# Side-chain replacements in a nanobody designed against ribosome-binding factor A

The starting design was a 113-residue nanobody (VHH) directed at ribosome-binding factor A from Planctomycetota. All structures and outcomes described here were computed, not measured, and real binding may differ. Residues are numbered sequentially along each chain, not by an antibody convention.

Target sequence: MNPYRREKMASTIRTVLAGAIGQLNDPRIEPLTSVTRVEVSADLLAARVYVVVHGARGVVTRTLAGLRSASGHLQRMLASELQVRQCPRVSFELDEAFIEAQETLRLIASNKTQGEERAPGEAGGEVIAGAEADDPSAEGSSG

Starting design: QVQLVESGGGLVQPGRSLRLSCAASGYISSNSYMAWYRQAPGKQRELVASIIDSPYINYADSVKGRFTISRDNGKNTVYLQMNSLKPEDTAVYYCNVGFGRYWGQGTQVTVSS

The predicted pose of the binder on its target:
Amino acid sequence: MNPYRREKMASTIRTVLAGAIGQLNDPRIEPLTSVTRVEVSADLLAARVYVVVHGARGVVTRTLAGLRSASGHLQRMLASELQVRQCPRVSFELDEAFIEAQETLRLIASNKTQGEERAPGEAGGEVIAGAEADDPSAEGSSG
Amino acid sequence: QVQLVESGGGLVQPGRSLRLSCAASGYISSNSYMAWYRQAPGKQRELVASIIDSPYINYADSVKGRFTISRDNGKNTVYLQMNSLKPEDTAVYYCNVGFGRYWGQGTQVTVSS
Repeated sequence: MNPYRREKMASTIRTVLAGAIGQLNDPRIEPLTSVTRVEVSADLLAARVYVVVHGARGVVTRTLAGLRSASGHLQRMLASELQVRQCPRVSFELDEAFIEAQETLRLIASNKTQGEERAPGEAGGEVIAGAEADDPSAEGSSG
Repeated sequence: QVQLVESGGGLVQPGRSLRLSCAASGYISSNSYMAWYRQAPGKQRELVASIIDSPYINYADSVKGRFTISRDNGKNTVYLQMNSLKPEDTAVYYCNVGFGRYWGQGTQVTVSS
């Protein structure tokens, strides 16, 4: 298996779906929902699309339901753009790493407001060091 | 975190069958991508079969018609039924979940006269 084809597929899926999700007319989908990353299986059978949804847990739940309801339409659009014999099966998941990072930034801002001088322009720092990259070069595949 | 344990390997004669199992600990979605790979000595690890749900199943050309992948979501287990085994199927077989993120320790399959 060519690892560059897997990465190119993931990048293309991310680009196509980011645009397509913004064009859906499903009221369950929170309008600022965005795609953060895509993982693709080594044999291009499956693609996992990670999204960020703004709002309370009920908004998140409804948005994921809307995306899953639209998955057939999104799958067909993707197949047209990719022009491959078999388009990966797309599934949607919440980007939990992004949510954890945002919660940490919120806690830092809250502690700063409670106990420190007001320092204009000070931004919360990056709290995640050295995150593992997705495995872009799977070994050992022979097609 | 997910831990995977393969079992069912062994030494068998050509033409015989084996059934490999991969038991997972931890949560695995019923829609998760699960796969079997194998690695013969001196060769690169290669995909043998993969499954999401029926009918989303894939096989390497070298095993189509002889091997069957299946899963039991109630037991968090994926299976590889290996029929009509040939000497070229000799390898360590590995279970994979999470698009390469989680691997088992492997189980040896040896097909020899």

The nanobody sat over the target loop spanning S41 to L45 and the neighbouring strands. Binder Y33 in CDR1 lay against this loop and, with S50 and N58 in CDR2, hydrogen-bonded to target D43, which framework L47 also touched. CDR2 residues I52 and Y56 covered target L45 and R89, and binder D53 formed a salt bridge with R89. In CDR3, F99 rested on target E39 to S41 and A46 to R48.

Each mutant was built from, and compared with, the best design available at that point, called the parent sequence.

## 1. Y33L/Y56G

Binder Y33 had packed against target S41, D43, L45 and A46 and hydrogen-bonded to D43, while Y56 had covered L45 and R89. The predicted interface of Y33L/Y56G was far poorer than that of the parent sequence. The mutant could not be placed reliably on the target. Two aromatic rings had been removed at once, so this comparison could not apportion the loss.

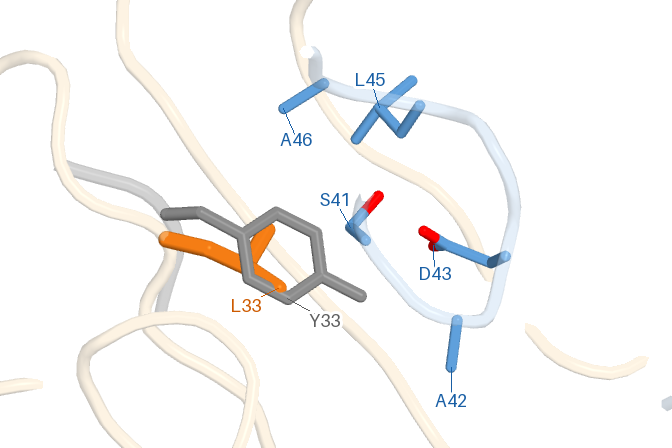
Y33L overlaid on the parent pose near target S41, D43, L45 and A46, with the old side chain gray, the new one orange and target residues blue. Here and below, any dashes link polar atoms that lie close in one sampled model; the text counts only contacts that most of the models share.

## 2. Y33L/F99Q

The same Y33 replacement was paired with one at CDR3 F99, which had lain across target E39 to S41 and A46 to R48. Set against the parent sequence, Y33L/F99Q was computed to be far worse. No dependable binding mode emerged. A polar amide is a poor substitute for a packed phenyl ring, but its effect could not be separated from that of Y33L.

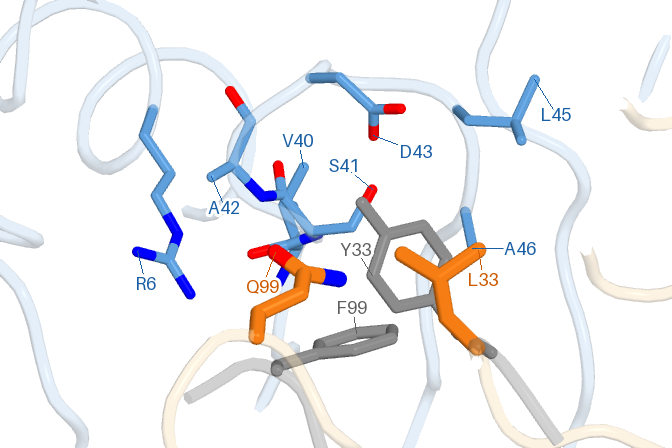
F99Q and Y33L overlaid on the parent pose near target V40, S41, D43, L45 and A46.

## 3. Y33L

Here only binder Y33, with its packing on the target loop and its hydrogen bond to D43, was replaced. The binder bearing Y33L was predicted to underperform the parent sequence by a wide margin, and its position on the target was uncertain. Leucine is hydrophobic but has neither the reach, the flat face nor the hydroxyl of tyrosine. This replacement alone could account for the first two results.

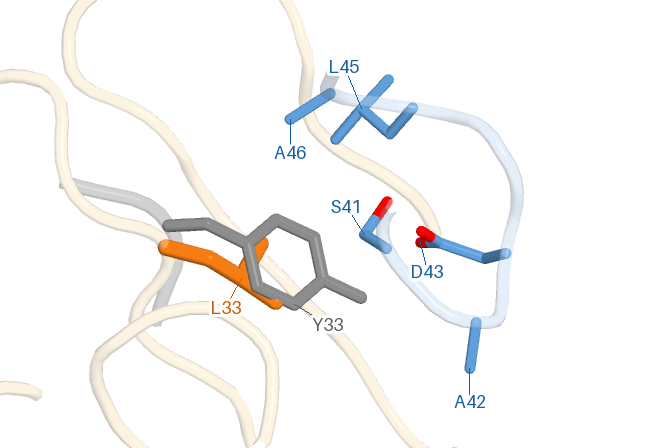
Y33L superimposed on the parent pose beside target S41, A42, D43, L45 and A46.

## 4. Y33R/Y56K

Basic residues replaced binder Y33, next to target D43, and Y56, which had lain on L45 and R89. In short, Y33R/Y56K was expected to bind far more weakly. No credible pose was obtained. Arginine could in principle pair with D43, but it may have fitted the loop poorly, and lysine may have been repelled by target R89.

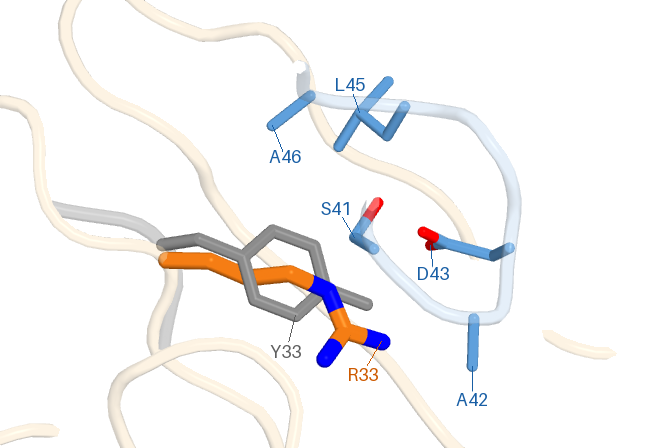
Y33R superimposed on the parent pose beside target S41, D43, L45 and A46.

## 5. F99M

Binder F99 had contacted target E39, V40, S41, A46, A47 and R48. The F99M variant appeared, in the model, to bind more strongly than the parent sequence and was carried forward. M99 kept these contacts except A47, the pose shifted, and binder R101 gained a hydrogen bond to target Y50. The flexible, nonpolar methionine probably preserved the packing while letting the nanobody settle differently.

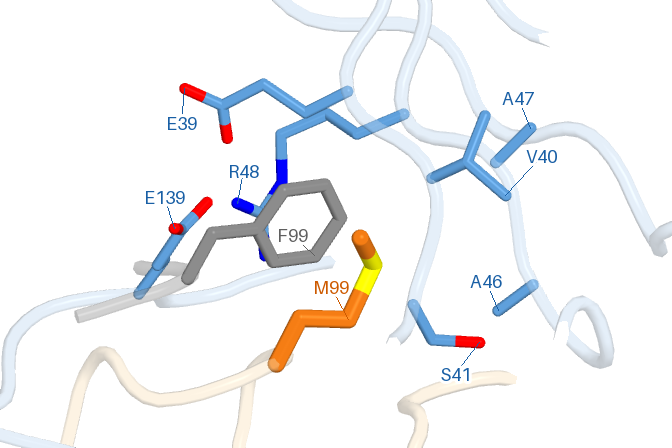
F99M with target E39, V40, S41, A46, A47 and R48.

## 6. I51V/D53R

In CDR2, I51 had only grazed target L45, whereas D53 had formed a salt bridge with R89. With I51V/D53R, the binder was predicted to rank below the parent sequence. The pose moved, V51 made no persistent contact, and R53 lay close to the like-charged R89. Turning an attraction into a repulsion was the likelier cause, although neither replacement was tested alone.

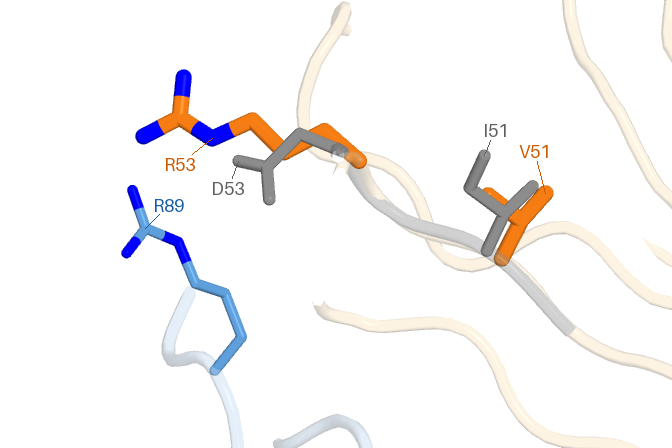
D53R and I51V with target R89.

## 7. I51Q/N58H/G98R

Binder I51 had been marginal at target L45, N58 had hydrogen-bonded to D43, and the G98 backbone had hydrogen-bonded to R48. The modelled interface of I51Q/N58H/G98R was much worse than that of the parent sequence.

R98 kept the backbone bond and added a salt bridge to target E93. However, H58 lay against D43 and L45 without a hydrogen bond, and Q51 had no lasting contact. In the shifted pose, binder Y33 left L45 and R101 lost its bond to target Y50. The new ion pair apparently did not offset the disturbance around the target loop.

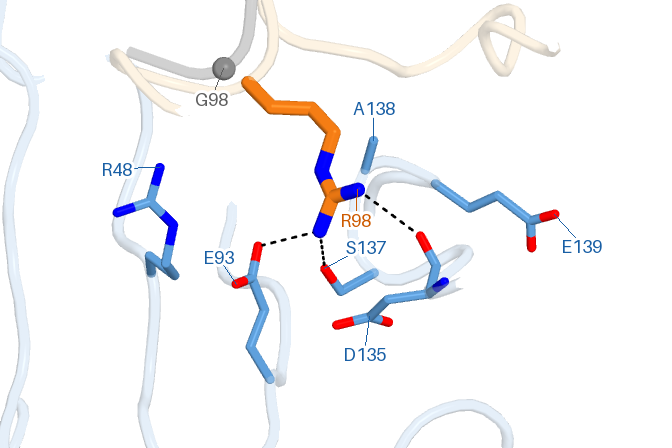
G98R with target R48, E93 and residues between D135 and E139.

## 8. N31D/I57T/M99F

CDR1 N31 had only brushed target R89, as CDR2 I57 had L45. M99, which had packed on E39 to S41, A46 and R48, reverted to phenylalanine. Relative to the parent sequence, N31D/I57T/M99F was computed to be better, and it became the new parent.

D31 formed a salt bridge with target R48, despite the nearby negative charge of E93. F99 regained A47, and T57 remained peripheral. The pose shifted, with binder Y27 now hydrogen-bonding to R48 and S30 to S91 and the F92 backbone. Meanwhile, binder I52 left L45 and A46, and Y56 left L45. Closer engagement of CDR1 plausibly drove the gain, but no single replacement could be credited.

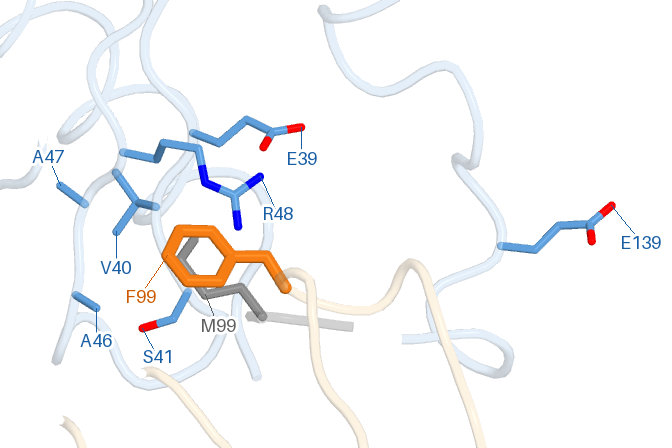
M99F with target E39, V40, S41, A46, A47 and R48.

## 9. F99N

The restored binder F99 had again spanned target E39 to S41 and A46 to R48. The binder bearing F99N was predicted to fall far short of the parent sequence, and no trustworthy complex was modelled. Since both phenylalanine and methionine had been accommodated here, asparagine was probably too short and too polar to cover this patch.

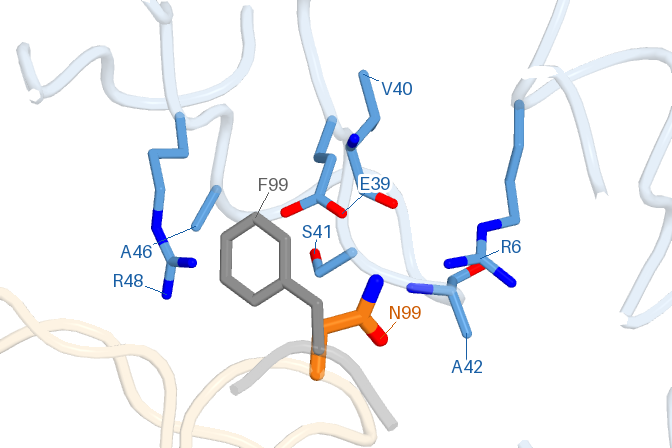
F99N overlaid on the parent pose near target E39, V40, S41, A46 and R48.

## 10. G98H

In the parent sequence, CDR3 G98 had made only slight contact with target R48. The expected result for G98H was much weaker binding. H98 packed against R48 and binder I52 returned to L45 and A46, but the hydrogen bonds from binder Y27 to R48 and from S30 to S91 and F92 disappeared. Added bulk beside R48 may have displaced CDR1. The earlier mutant containing G98R had also fared badly, though with other replacements present.

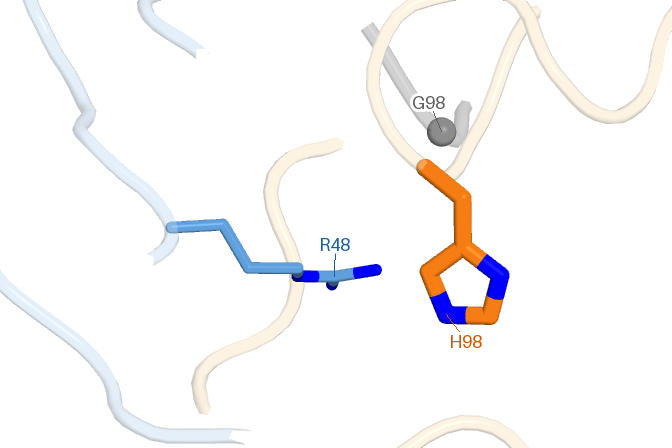
G98H with target R48.

## 11. D31F/Y33H/I51L

Binder D31 had paired with target R48, Y33 had held the D43 loop, and I51 had scarcely reached L45. The D31F/Y33H/I51L variant was modelled as binding far less strongly than the parent sequence. It had no well-defined pose. Phenylalanine cannot form the salt bridge, and histidine, though aromatic, is shorter than tyrosine; either may have contributed.

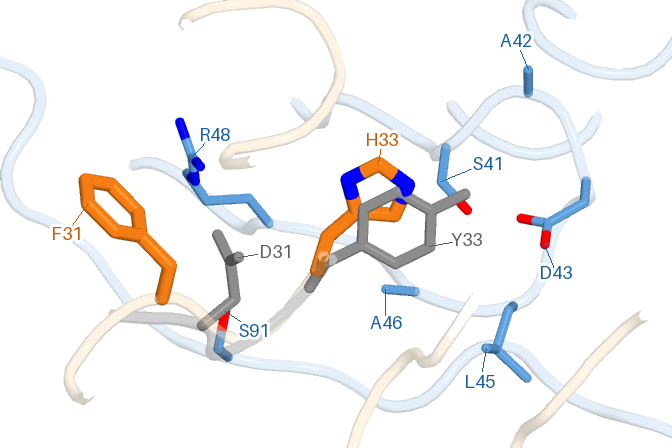
Y33H and D31F overlaid on the parent pose near target D43, L45, A46, R48 and S91.

## 12. S30L/Y33N/R101M

Binder S30 had hydrogen-bonded to target S91, E93 and the F92 backbone, and Y33 to D43. CDR3 R101 had formed a salt bridge with E39 while lying near the like-charged R37 and R48. With S30L/Y33N/R101M, the binder ranked far below the parent sequence in the prediction, and its placement was unresolved. Polar contacts were at stake at all three sites, but earlier results suggested that losing Y33 could have sufficed.

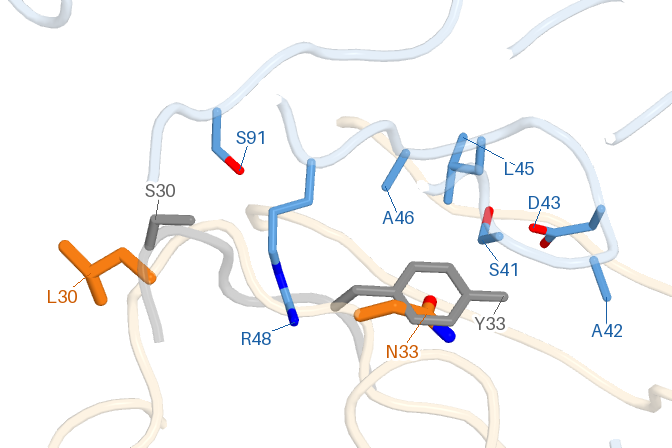
Y33N and S30L overlaid on the parent pose near target D43, L45, A46, R48 and S91.

## 13. S29G/R101K

CDR1 S29 had lightly touched target R48 and E93, and R101 had sat between the attraction of E39 and the repulsion of R37 and R48. The predicted interface of S29G/R101K was better than that of the parent sequence, and both replacements were kept.

G29 remained marginal, and K101 made no stable target contact. Binder Y27 exchanged its hydrogen bond to R48 for packing on E93, while the backbones of I28 and S30 gained hydrogen bonds to R48 and E93, respectively. Glycine may have freed CDR1 to fit more closely, and lysine may have relieved repulsion, but the two effects were not separated.

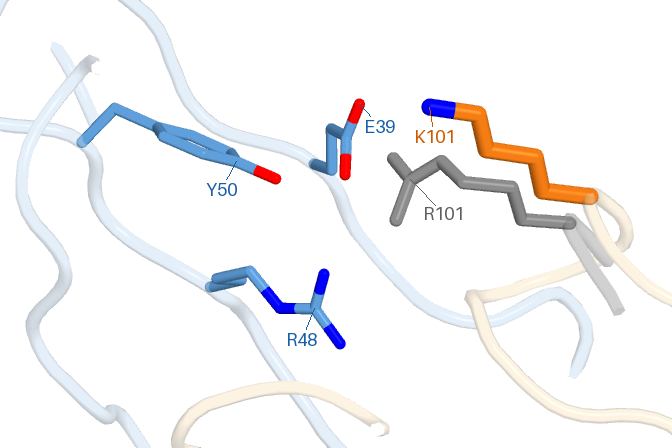
R101K with target E39, R48 and Y50.

## 14. Y33Q

Binder Y33 had retained its packing on target S41, D43, L45 and A46 and its hydrogen bond to D43. Compared with the parent sequence, Y33Q was computed to be far worse, and no reliable pose was found. Glutamine can donate a hydrogen bond, just as leucine can pack, yet neither sufficed. The site probably required the tyrosine ring and hydroxyl together.

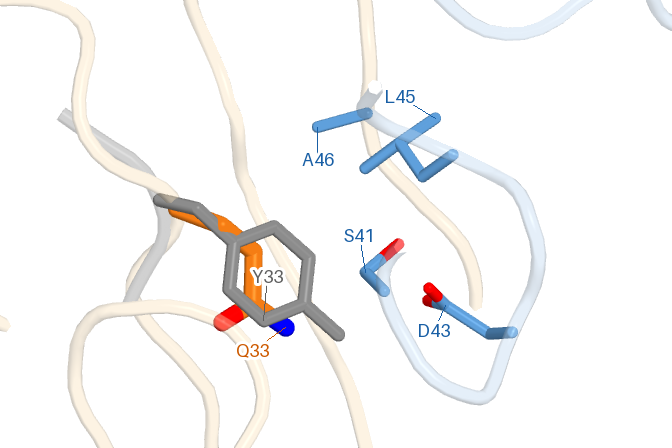
Y33Q superimposed on the parent pose beside target S41, D43, L45 and A46.

## 15. Y27M/T57A

CDR1 Y27 had packed on target E93, and T57 had been at the fringe of L45. The binder bearing Y27M/T57A was predicted to perform far worse than the parent sequence. A57 stayed at the fringe, whereas M27 had no consistent contact. The backbone bonds from binder I28 to R48 and from S30 to E93 were lost, as was the S30 bond to S91. This pattern suggested, without isolating the effect, that the Y27 ring braced CDR1.

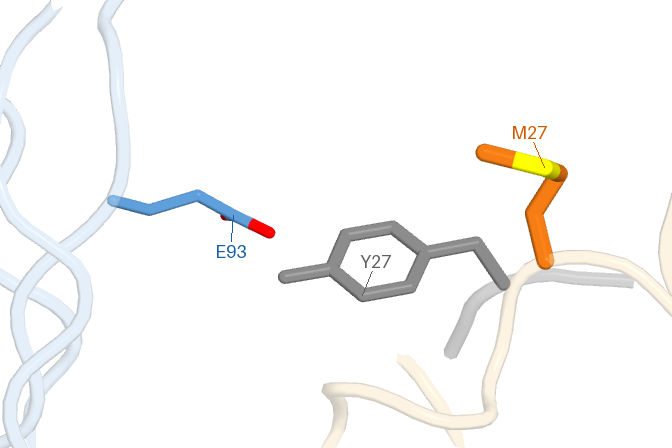
Y27M with target E93.

## 16. Y33L/Y56F

Binder Y33 had bridged the target loop around D43, and Y56 had rested on R89. For Y33L/Y56F, the prediction was much weaker binding, with no convincing arrangement of the complex. Because Y33L had already caused a large loss in the starting design, the mutant said little about the Y56 hydroxyl.

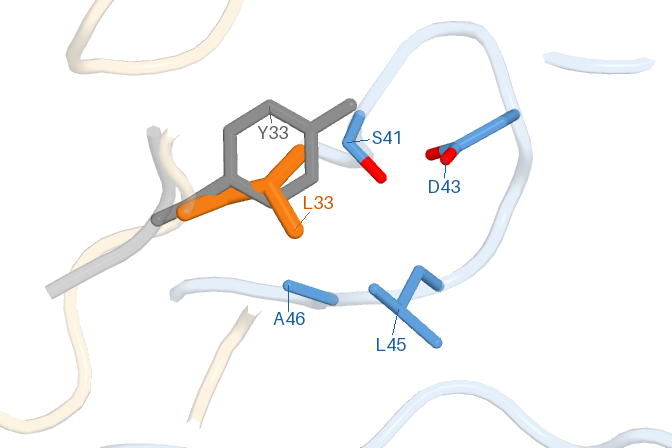
Y33L overlaid on the parent pose near target S41, D43, L45 and A46.

## 17. Y56I/F99L

Binder Y56 had packed on target R89, and F99 on E39, V40, S41, A46 and R48. The Y56I/F99L variant was expected to bind far less strongly than the parent sequence.

I56 left R89 and only skimmed L45 and Q86, while L99 lost E39 and picked up A47. The binder G98 backbone gained a hydrogen bond to R48, but in CDR1, Y27 lost its packing on E93, I28 its bond to R48, and S30 its bond to S91. The shorter, branched side chains may have supported the pose less well, although their separate effects were unknown.

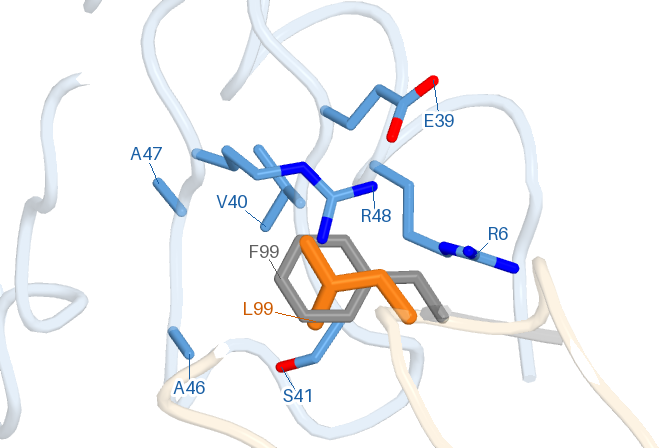
F99L with target E39, V40, S41, A46, A47 and R48.

## Final design and interface preferences

The best design was mutant 13, which differed from the start by S29G/N31D/I57T/R101K. It was predicted to bind far better than the starting design, and its interface was modelled with confidence.

Final design: QVQLVESGGGLVQPGRSLRLSCAASGYIGSDSYMAWYRQAPGKQRELVASIIDSPYTNYADSVKGRFTISRDNGKNTVYLQMNSLKPEDTAVYYCNVGFGKYWGQGTQVTVSS

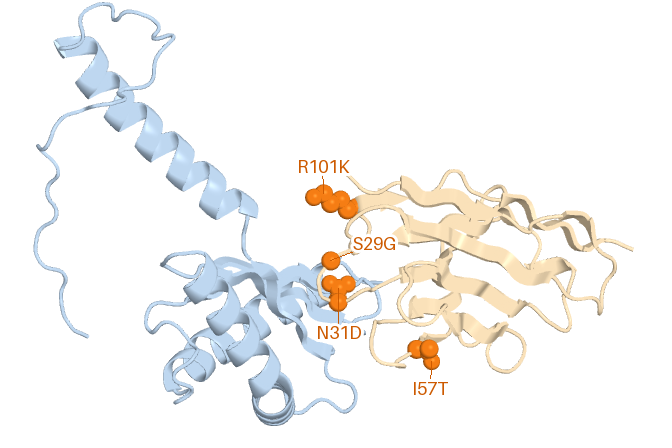
The final complex, with the target pale blue, the binder pale orange and side chains differing from the start as orange spheres.

The predictions favored, above all, tyrosine at binder position 33, packed on the target loop and hydrogen-bonded to D43. Binder S50 and N58 supplied further hydrogen bonds to that aspartate, with L47 alongside. Position 99 suited a large nonpolar side chain, phenylalanine or methionine, over target E39 to S41, A46 and R48. Binder I52 and Y56 covered target R89, with I52 also on L45.

The favored designs also engaged target R48 and the S91 to E93 strand through CDR1. They had an aromatic residue at 27, a small hydrogen-bonding serine at 30 and an acid at 31, with glycine at 29 and lysine at 101 in the best one. These preferences came from combined replacements and were less certain.

The predictions disfavored every tested substitute for Y33, a short polar residue at 99, bulk at 98 and, more tentatively, positive charge facing target R89. A new contact at the replaced residue was generally not worth the loss of the hydrogen bonds around D43 or along CDR1.